# Mutations in a minibinder against a tetratricopeptide repeat protein

The target is a tetratricopeptide repeat-containing protein from Reichenbachiella.

Target sequence: MVWVSISSHDATAQGIIQRDGLANMDKGAEAMYDGNYQTADLLFREALNQLGKLPSEMAYYFGRNSYHLKKYKQAINWLTKYVQLKGTSGQYYDQAVLYLDRANNAYRLIKEQQVQETENQLTTDGYYDCPSDYVMCPICHGSGVLIKPGNFGSVYQTCPYSGLTGKLTCEQYNQYLMGELGMEMRDE

Starting minibinder sequence: QKYKTINIFEFLKNPELVEALKNGEIKVLSIIEDDDKTIINFEFGGEKYELIIPEQLLKIPEVQETLKRFYALAKKQGKDWLLVN

Predicted complex (target, then binder):
């Protein structure tokens, strides 16, 4: 006799995860309205990992909060998603359009600055001409280490690109921009 | 809930993860495009992963292919809300 059963534990666990996701969304919204944007961001990210079905207001909350964190590309992506889902009848339409307009304007200014800086510093062959001999490593953000969660707390790894210096040469940085920067761990 | 943080090079060097993505054996939790990186949270083999892809590496064709596979898998799993397109 072959028993095919779906465990009631699995169904209960999925329901609990969904309810936890909704609770984190609500707590995140409360934090956002209190001006605690970093706390809200953490709660919203937890909710996004837990929600199987995304409430439309989550797109508004995460998008608006991203704007307050100056994460304008993220804000545009999520506020646009809200407007696409709900249209003009959405509860947050006016606020979503307001923050979408603000985020688009801010993002345009940043992209214009990036294009001008790249054009001003690129050689004829399209290589970035660095303003100094060394550039902060964009992967470890200058720390020289990567911090990862492990079974017994944080695990520290020497940055495989910059080493402990946390800095790249201009040649390495251009390799990074071209997607050609190799890790120095080929002896593994 | 502990996530194993990996970079894109660690992912691409892991044949089990690469094959799991191709075979649809990964459960996508979220894909979030931050201003300077893409963060993919997923489950495989009872482990939760946080894959971080810096924006500057998105021009690498193999990275683009990997990201496209993650988005396609997420859509297949009913997470259309991860995609705006």
């Amino acid at each position: 006799m072959v028993w095919v059963s779906i465990s009631s534990h699995d169904a209960t666990a999925q329901g609990i995860i969904q309810r936890d996701g909704l609770a984190n969304m609500d707590k995140g919204a409360e934090a956002m309205y209190d001006g605690n944007y970093q706390t809200a961001d953490l709660l919203f990210r937890e909710a996004l990992n837990q929600l199987g079905k995304l409430p439309s207001e989550m797109a508004y909350y995460f998008g608006r909060n991203s704007y307050h964190l100056k994460k304008y590309k993220q804000a545009i992506n999520w506020l646009t998603k809200y407007v696409q889902l709900k249209g003009t009848s959405g509860q947050y339409y006016d606020q979503a359009v307001l923050y979408l307009d603000r985020a688009n304007n801010a993002y345009r200014l940043i992209k214009e600055q990036q294009v001008q800086e790249t054009e001003n510093q690129l050689t004829t062959d399209g290589y970035y001409d660095c303003p100094s001999d060394y550039v902060m490593c964009p992967i470890c953000h200058g720390s020289g280490v990567l911090i990862k969660p492990g079974n017994f707390g944080s695990v520290y790894q020497t940055c495989p690109y910059s080493g402990l210096t946390g800095k790249l040469t201009c040649e390495q940085y251009n390799q990074y921009l071209m997607g050609e920067l190799g890790m120095e761990m080929r002896d593994e | 809930q502990k996530y194993k943080t990996i970079n894109i090079f660690e992912f691409l060097k892991n044949p089990e993860l690469v094959e799991a993505l191709k075979n649809g054996e990964i459960k996508v939790l979220s894909i979030i495009e931050d201003d300077d990186k893409t963060i993919i949270n997923f489950e495989f083999g009872g482990e939760k992963y946080e894959l971080i892809i810096p924006e500057q590496l998105l021009k690498i064709p193999e990275v683009q292919e990997t990201l496209k596979r993650f988005y396609a898998l997420a859509k297949k799993q009913g997470k259309d809300w991860l995609l705006v397109n």

All structures and binding outcomes here are computed predictions, and none has been checked by experiment.

1. The Glu33Asp form of the binder is predicted to grip the target about as tightly as the starting design. Glu33, on the second strand, only grazes target Lys73, Gln74 and Asn77, and the shorter Asp still grazes the latter two. The binder moves, and its Glu55 forms a salt bridge with Lys73. Either acid seems acceptable here, and the starting design remains the running best.

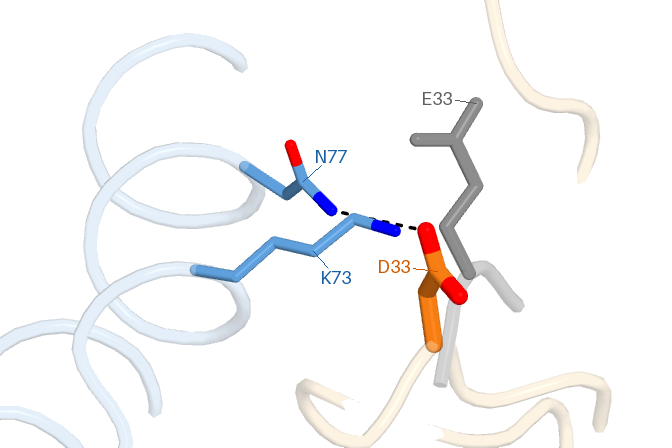
Glu33Asp beside target Lys73 and Asn77, with the old side chain in gray, the new one in orange and target residues in blue. Dashes in these pictures mark polar contacts in a single prediction; a bond that most other predictions lack is treated as absent in the text.

2. On this prediction, Lys37Asn would make binding stronger. Neither side chain at this third-strand position holds a consistent contact with the target. The binder settles differently and its Asp34 loses a salt bridge to target Lys71, so the contacts do not explain the gain. Asn37 is carried forward.

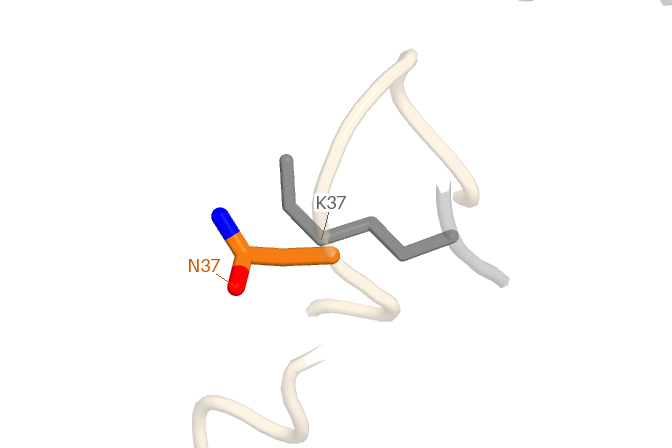
Lys37Asn, with no target residue near enough to be drawn.

3. Probably, Asn7Ile + Asn41Ser + Gln56Val + Leu83Phe leaves the binder holding the target more tightly, as modelled. On the first strand, Ile7 rests against target Tyr176 and Gly179, where Asn had no lasting contact. In a loop, Val56 lies against target Tyr128 and Leu177, whereas Gln only brushed His141. Ser41 gives up a hydrogen bond to target Asn49, and Phe83 keeps the backbone hydrogen bond to target Lys81. Binder Phe9 and Glu10 now reach target Met178 and Gly179, and the Thr5 backbone bonds to target Arg186. Burial of more nonpolar surface is a plausible cause, although no single mutation can take the credit. All four enter the running best.

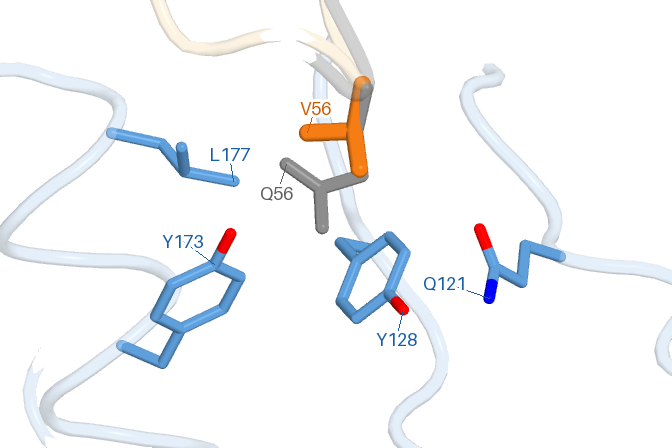
Gln56Val near target Gln121, Tyr128, Tyr173 and Leu177, with the old binder overlaid on the new pose.

4. Taken on its own, Leu57Phe appears to disfavor predicted binding. This loop leucine sits against target Leu177, while the phenylalanine meets Tyr161 instead. The binder is displaced, pulling its Ile7 off target Tyr176 and Gly179 and its Thr5 off Arg186. The rigid ring may be too bulky for the place that leucine fills, and Leu57 stays.

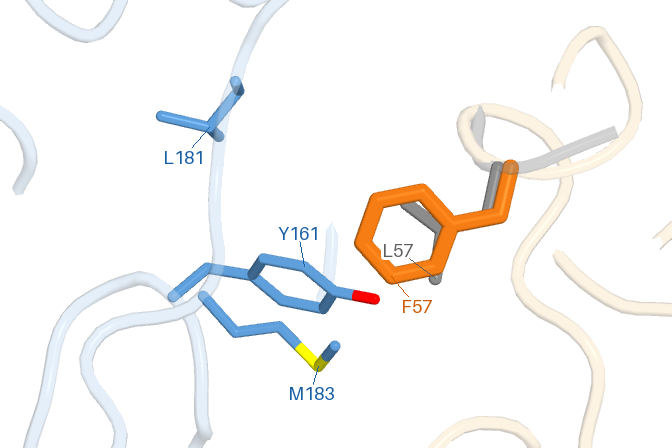
Leu57Phe near target Tyr161, Leu181 and Met183, with the old binder superimposed on the new pose.

5. Relative to the running best, Glu33Lys is expected to make the design a far poorer binder. The glutamate only skims target Gln74 and Asn77, but the lysine brings a positive charge close to target Lys73. Binder Glu10 also leaves target Gly179, and new contacts at the binder's C-terminus do not compensate. Charge repulsion would explain why this position accepts Asp and not Lys. Glu33 is retained.

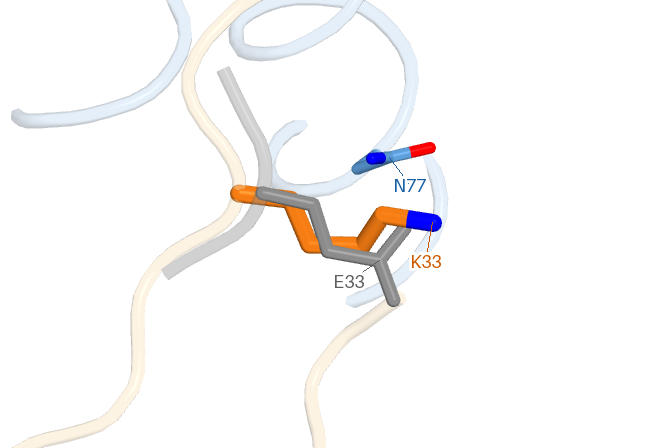
Glu33Lys beside target Asn77.

6. The Ile7Asp form of the binder grips the target less tightly in the model. Ile7 covers target Tyr176 and Gly179, whereas Asp finds no stable partner. The binder changes position, and its Thr5, Phe9 and Glu10 lose their contacts too. A carboxylate is costly to strip of water against an uncharged surface, so the result suggests that a nonpolar residue anchors this stretch. Ile7 is kept.

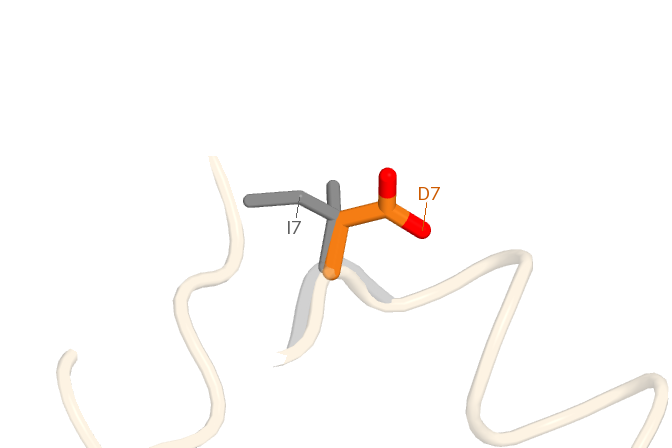
Ile7Asp, with the old binder overlaid on the new pose and no target residue within drawing range.

7. On this prediction, Glu50Ala would weaken binding. Glu50, on the fourth strand, forms a salt bridge with target Arg45, and alanine has neither the charge nor the reach to replace it. No other contact changes, which makes the lost ion pair the likely cause. The running best keeps Glu50.

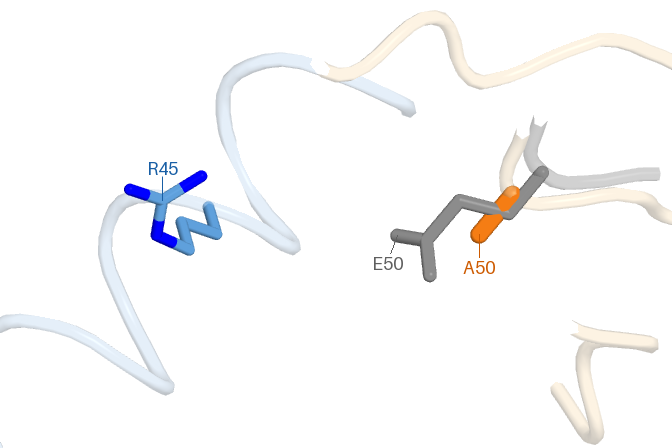
Glu50Ala opposite target Arg45.

8. Asp35Val probably leaves the binder holding the target far less tightly, according to the model. From its loop, Asp35 nestles against target Lys71 and Lys73 and hydrogen-bonds to the backbone of Tyr72, Lys73 and Gln74. Valine preserves only the contact with Lys71. Among other losses, binder Asn37 gives up a hydrogen bond to target Tyr176 that is present in the running best, and a new salt bridge from binder Asp34 to target Arg45 is no substitute. The site seems to require an acceptor for its backbone amides, which a hydrocarbon side chain cannot supply. Asp35 stays.

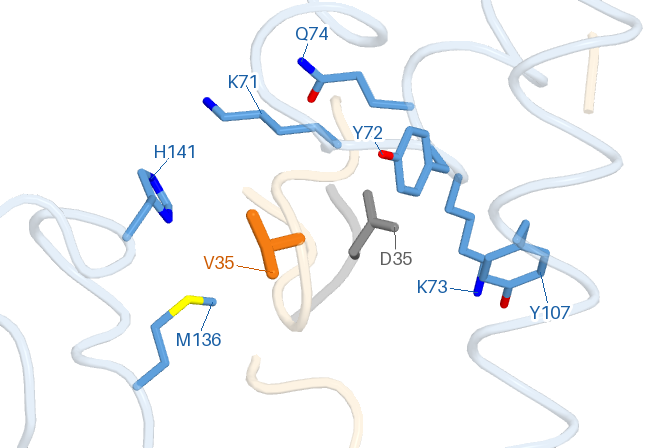
Asp35Val beside target Lys71, Tyr72, Lys73 and Gln74.

9. Taken alone, Leu29Trp appears to disfavor binding strongly in the prediction. Both side chains lie against target Asn49 from the second strand, but with tryptophan the salt bridge between binder Glu50 and target Arg45 disappears. The large indole may crowd its surroundings. Removing that bridge in round 7 costs less, so the contacts explain only part of the drop. Leu29 is retained.

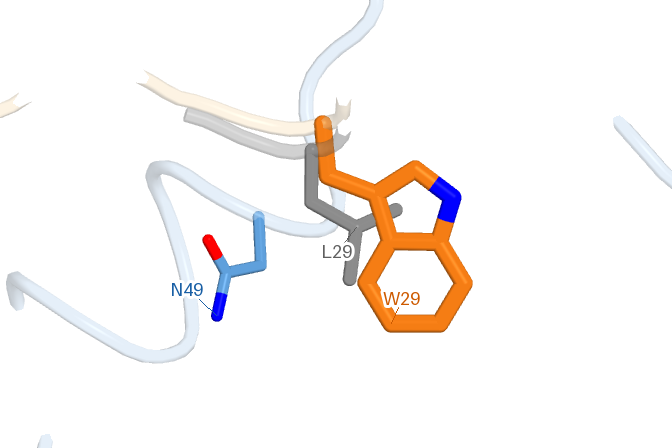
Leu29Trp beside target Asn49.

10. Relative to the running best, Tyr3Ile + Thr5Phe + Ile39Asn + Leu57Ser gives a much poorer predicted binder. Near the N-terminus, Ile3 trades a hydrogen bond to target Asn49 for contact with Lys148, and Phe5 trades the backbone bond to target Arg186 for contact with Leu146 and Gln157. Asn39, on the third strand, loses a faint touch on target Arg45, and Ser57 lets go of target Leu177. The binder is repositioned and its Glu50 salt bridge breaks. The new nonpolar contacts seem not to repay these losses, but the blame cannot be apportioned. None of the mutations is kept.

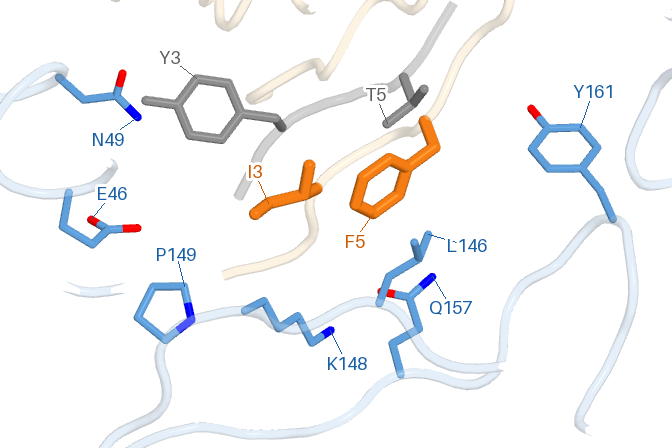
Thr5Phe and Tyr3Ile among target Glu46, Asn49, Leu146, Lys148 and Gln157.

11. The Ile7Asp + Ser30Ala + Glu50Gln + Val56Asp form is computed to grip the target far less tightly. Asp7 and Asp56 abandon the target surface around Tyr176, Gly179, Tyr128 and Leu177. Ala30, on the second strand, touches target Leu48 but lacks the hydroxyl that bonds to Asn49, and neutral Gln50 no longer pairs with target Arg45. The binder also slips from its position. The loss exceeds that of Ile7Asp alone, so the other mutations together probably add to it. The running best is unchanged.

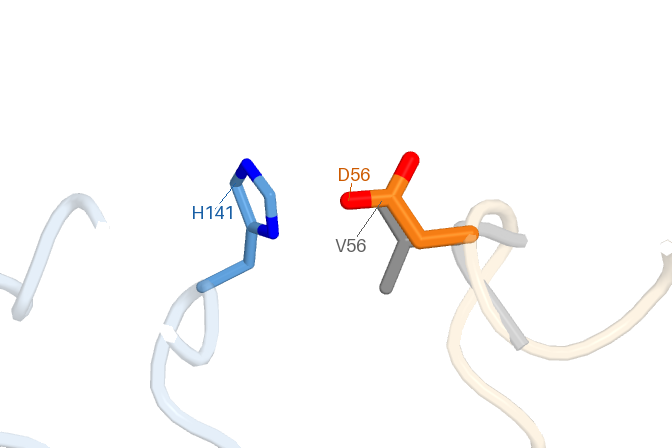
Val56Asp near target His141, with the old binder overlaid on the new pose.

12. On this prediction, Asp36Glu would make little or no difference to binding. Either acid in this loop position just brushes target Pro138 and His141. Binder Ile32 and Asp34 pick up contacts with target Arg45 and Gln74, while binder Thr5 loses its bond to target Arg186. A peripheral site presumably has room for the extra methylene. Asp36 stays.

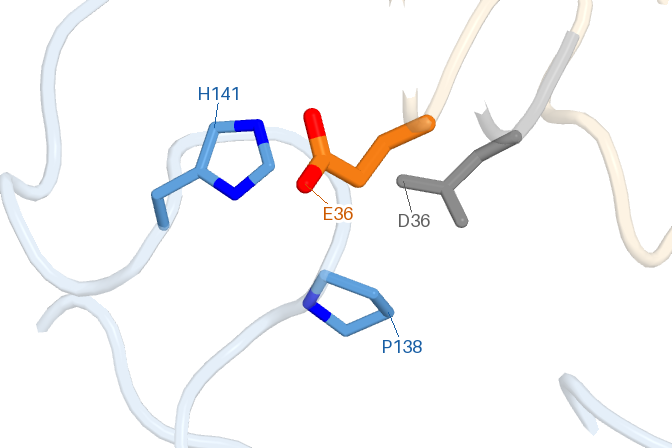
Asp36Glu beside target Pro138 and His141.

13. Phe9His probably leaves the binder with a looser hold on the modelled target. Phe9, in the first helix, leans on target Met178, a favorable pairing of an aromatic ring with a methionine. The smaller, more polar histidine keeps no regular contact, and as the binder moves, its Thr5 and Ile7 come away as well. Phe9 and Ile7 appear to support each other, and Phe9 is kept.

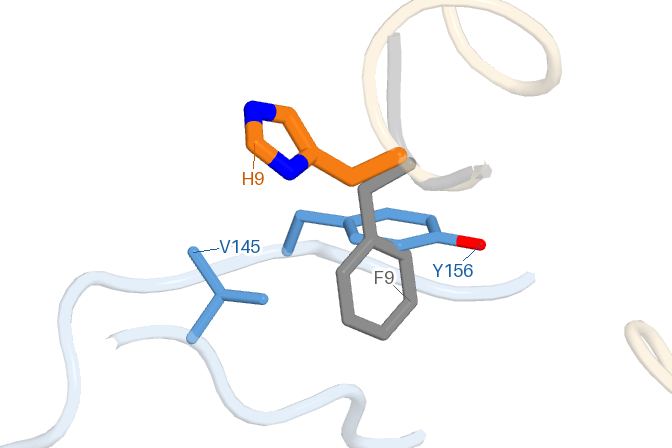
Phe9His near target Val145 and Tyr156, with the old binder superimposed on the new pose.

14. Taken together, Ile7Ser + Ser30Ala + Glu50Ile + Tyr71Gln appears to disfavor predicted binding heavily. The variant cannot be placed reliably on the target, so its contacts are unknown. The mutations remove the isoleucine facing target Tyr176 and Gly179, the hydroxyl bonded to Asn49 and the acid paired with Arg45. Binder Tyr71, in the third helix, has no persistent target contact. Losing several anchors at once is a reasonable explanation, and the set is discarded.

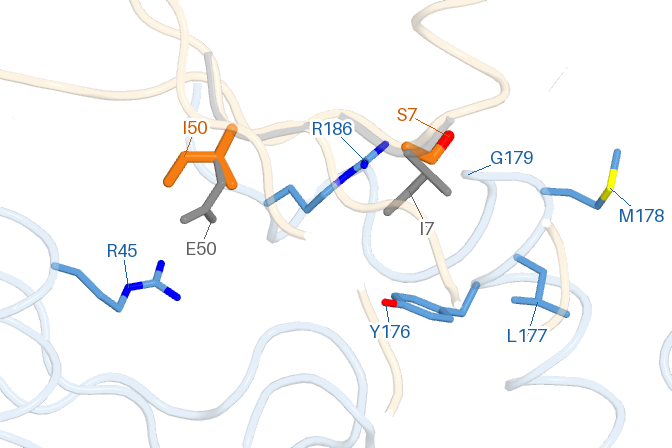
Ile7Ser and Glu50Ile near target Arg45, Tyr176 and Gly179, with the variant overlaid on the earlier design's pose.

15. Relative to the running best, Ile32Pro makes a far poorer binder by prediction. Ile32 extends from the second strand onto target Leu48 and Phe62, and with proline no trustworthy binding arrangement emerges. Proline offers less nonpolar reach and lacks the backbone NH used in strand pairing, so it may damage both the contact and the sheet. Ile32 remains.

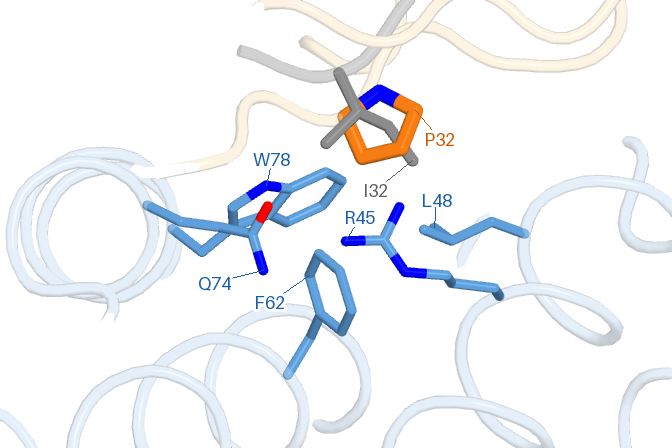
Ile32Pro beside target Arg45, Leu48, Phe62, Gln74 and Trp78.

16. The Val84Ile form of the binder is predicted to grip the target more tightly. In the C-terminal tail, valine touches target Asn77, whereas isoleucine lies against Lys81, Gln84 and Leu85 and makes a backbone hydrogen bond to Lys81. The backbone of binder Asn85 now bonds to target Gln84, and binder Lys59 reaches target Leu122, although binder Trp81 leaves target Leu48. The longer side chain seems to seat the tail better along the target helix. Ile84 is carried forward.

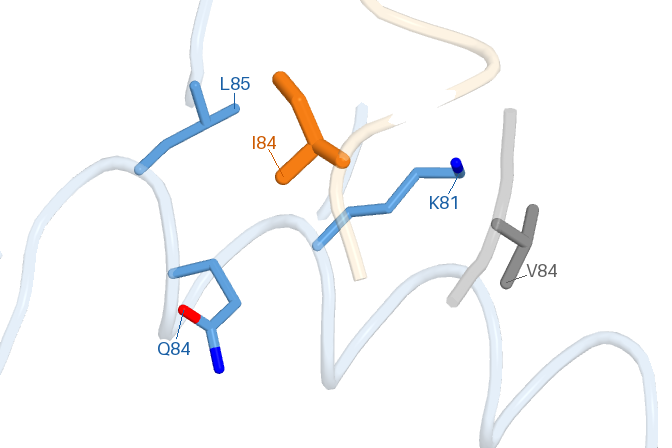
Val84Ile beside target Lys81, Gln84 and Leu85, with the old binder overlaid on the new pose.

The best design overall is that of round 16, carrying Asn7Ile + Lys37Asn + Asn41Ser + Gln56Val + Leu83Phe + Val84Ile. Its interface is modelled with confidence, and it is predicted to bind far better than the starting design.

Final sequence: QKYKTIIIFEFLKNPELVEALKNGEIKVLSIIEDDDNTIISFEFGGEKYELIIPEVLLKIPEVQETLKRFYALAKKQGKDWLFIN

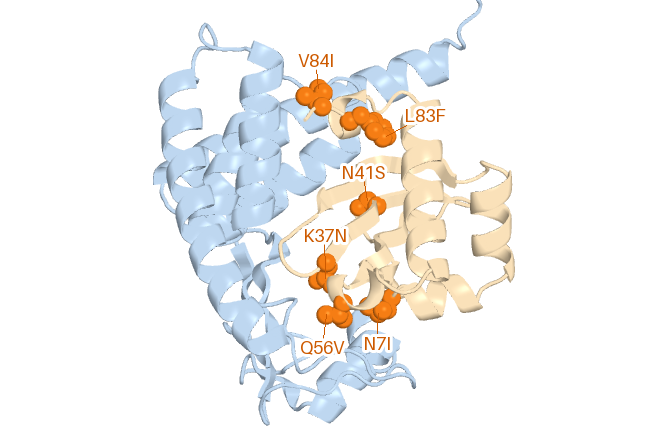
The final complex, with the target in pale blue, the binder in pale orange and the side chains that differ from the start as orange spheres.

The predictions favor a binder that combines a few polar anchors with well-fitted nonpolar side chains. The clearest polar preferences are Asp35 against the target backbone from Tyr72 to Gln74, Glu50 opposite target Arg45, and an acid at position 33 near target Lys73. Binder Tyr3 and Ser30 hydrogen-bond to target Asn49, but neither is tested alone. Asn is preferred to Lys at position 37, and either acid serves at 36.

The favored nonpolar residues are Ile32 on target Leu48 and Phe62, Ile84 along the target helix from Lys81 to Leu85, and Ile7, Phe9, Val56 and Leu57 across the target stretch from Tyr176 to Gly179. The evidence for Val56 comes only from combined mutations. The predictions argue against larger aromatic rings in place of Leu29 or Leu57, polar replacements for Ile7 or Phe9, a positive charge at 33, proline at 32, and loss of the carboxylate at 35 or 50.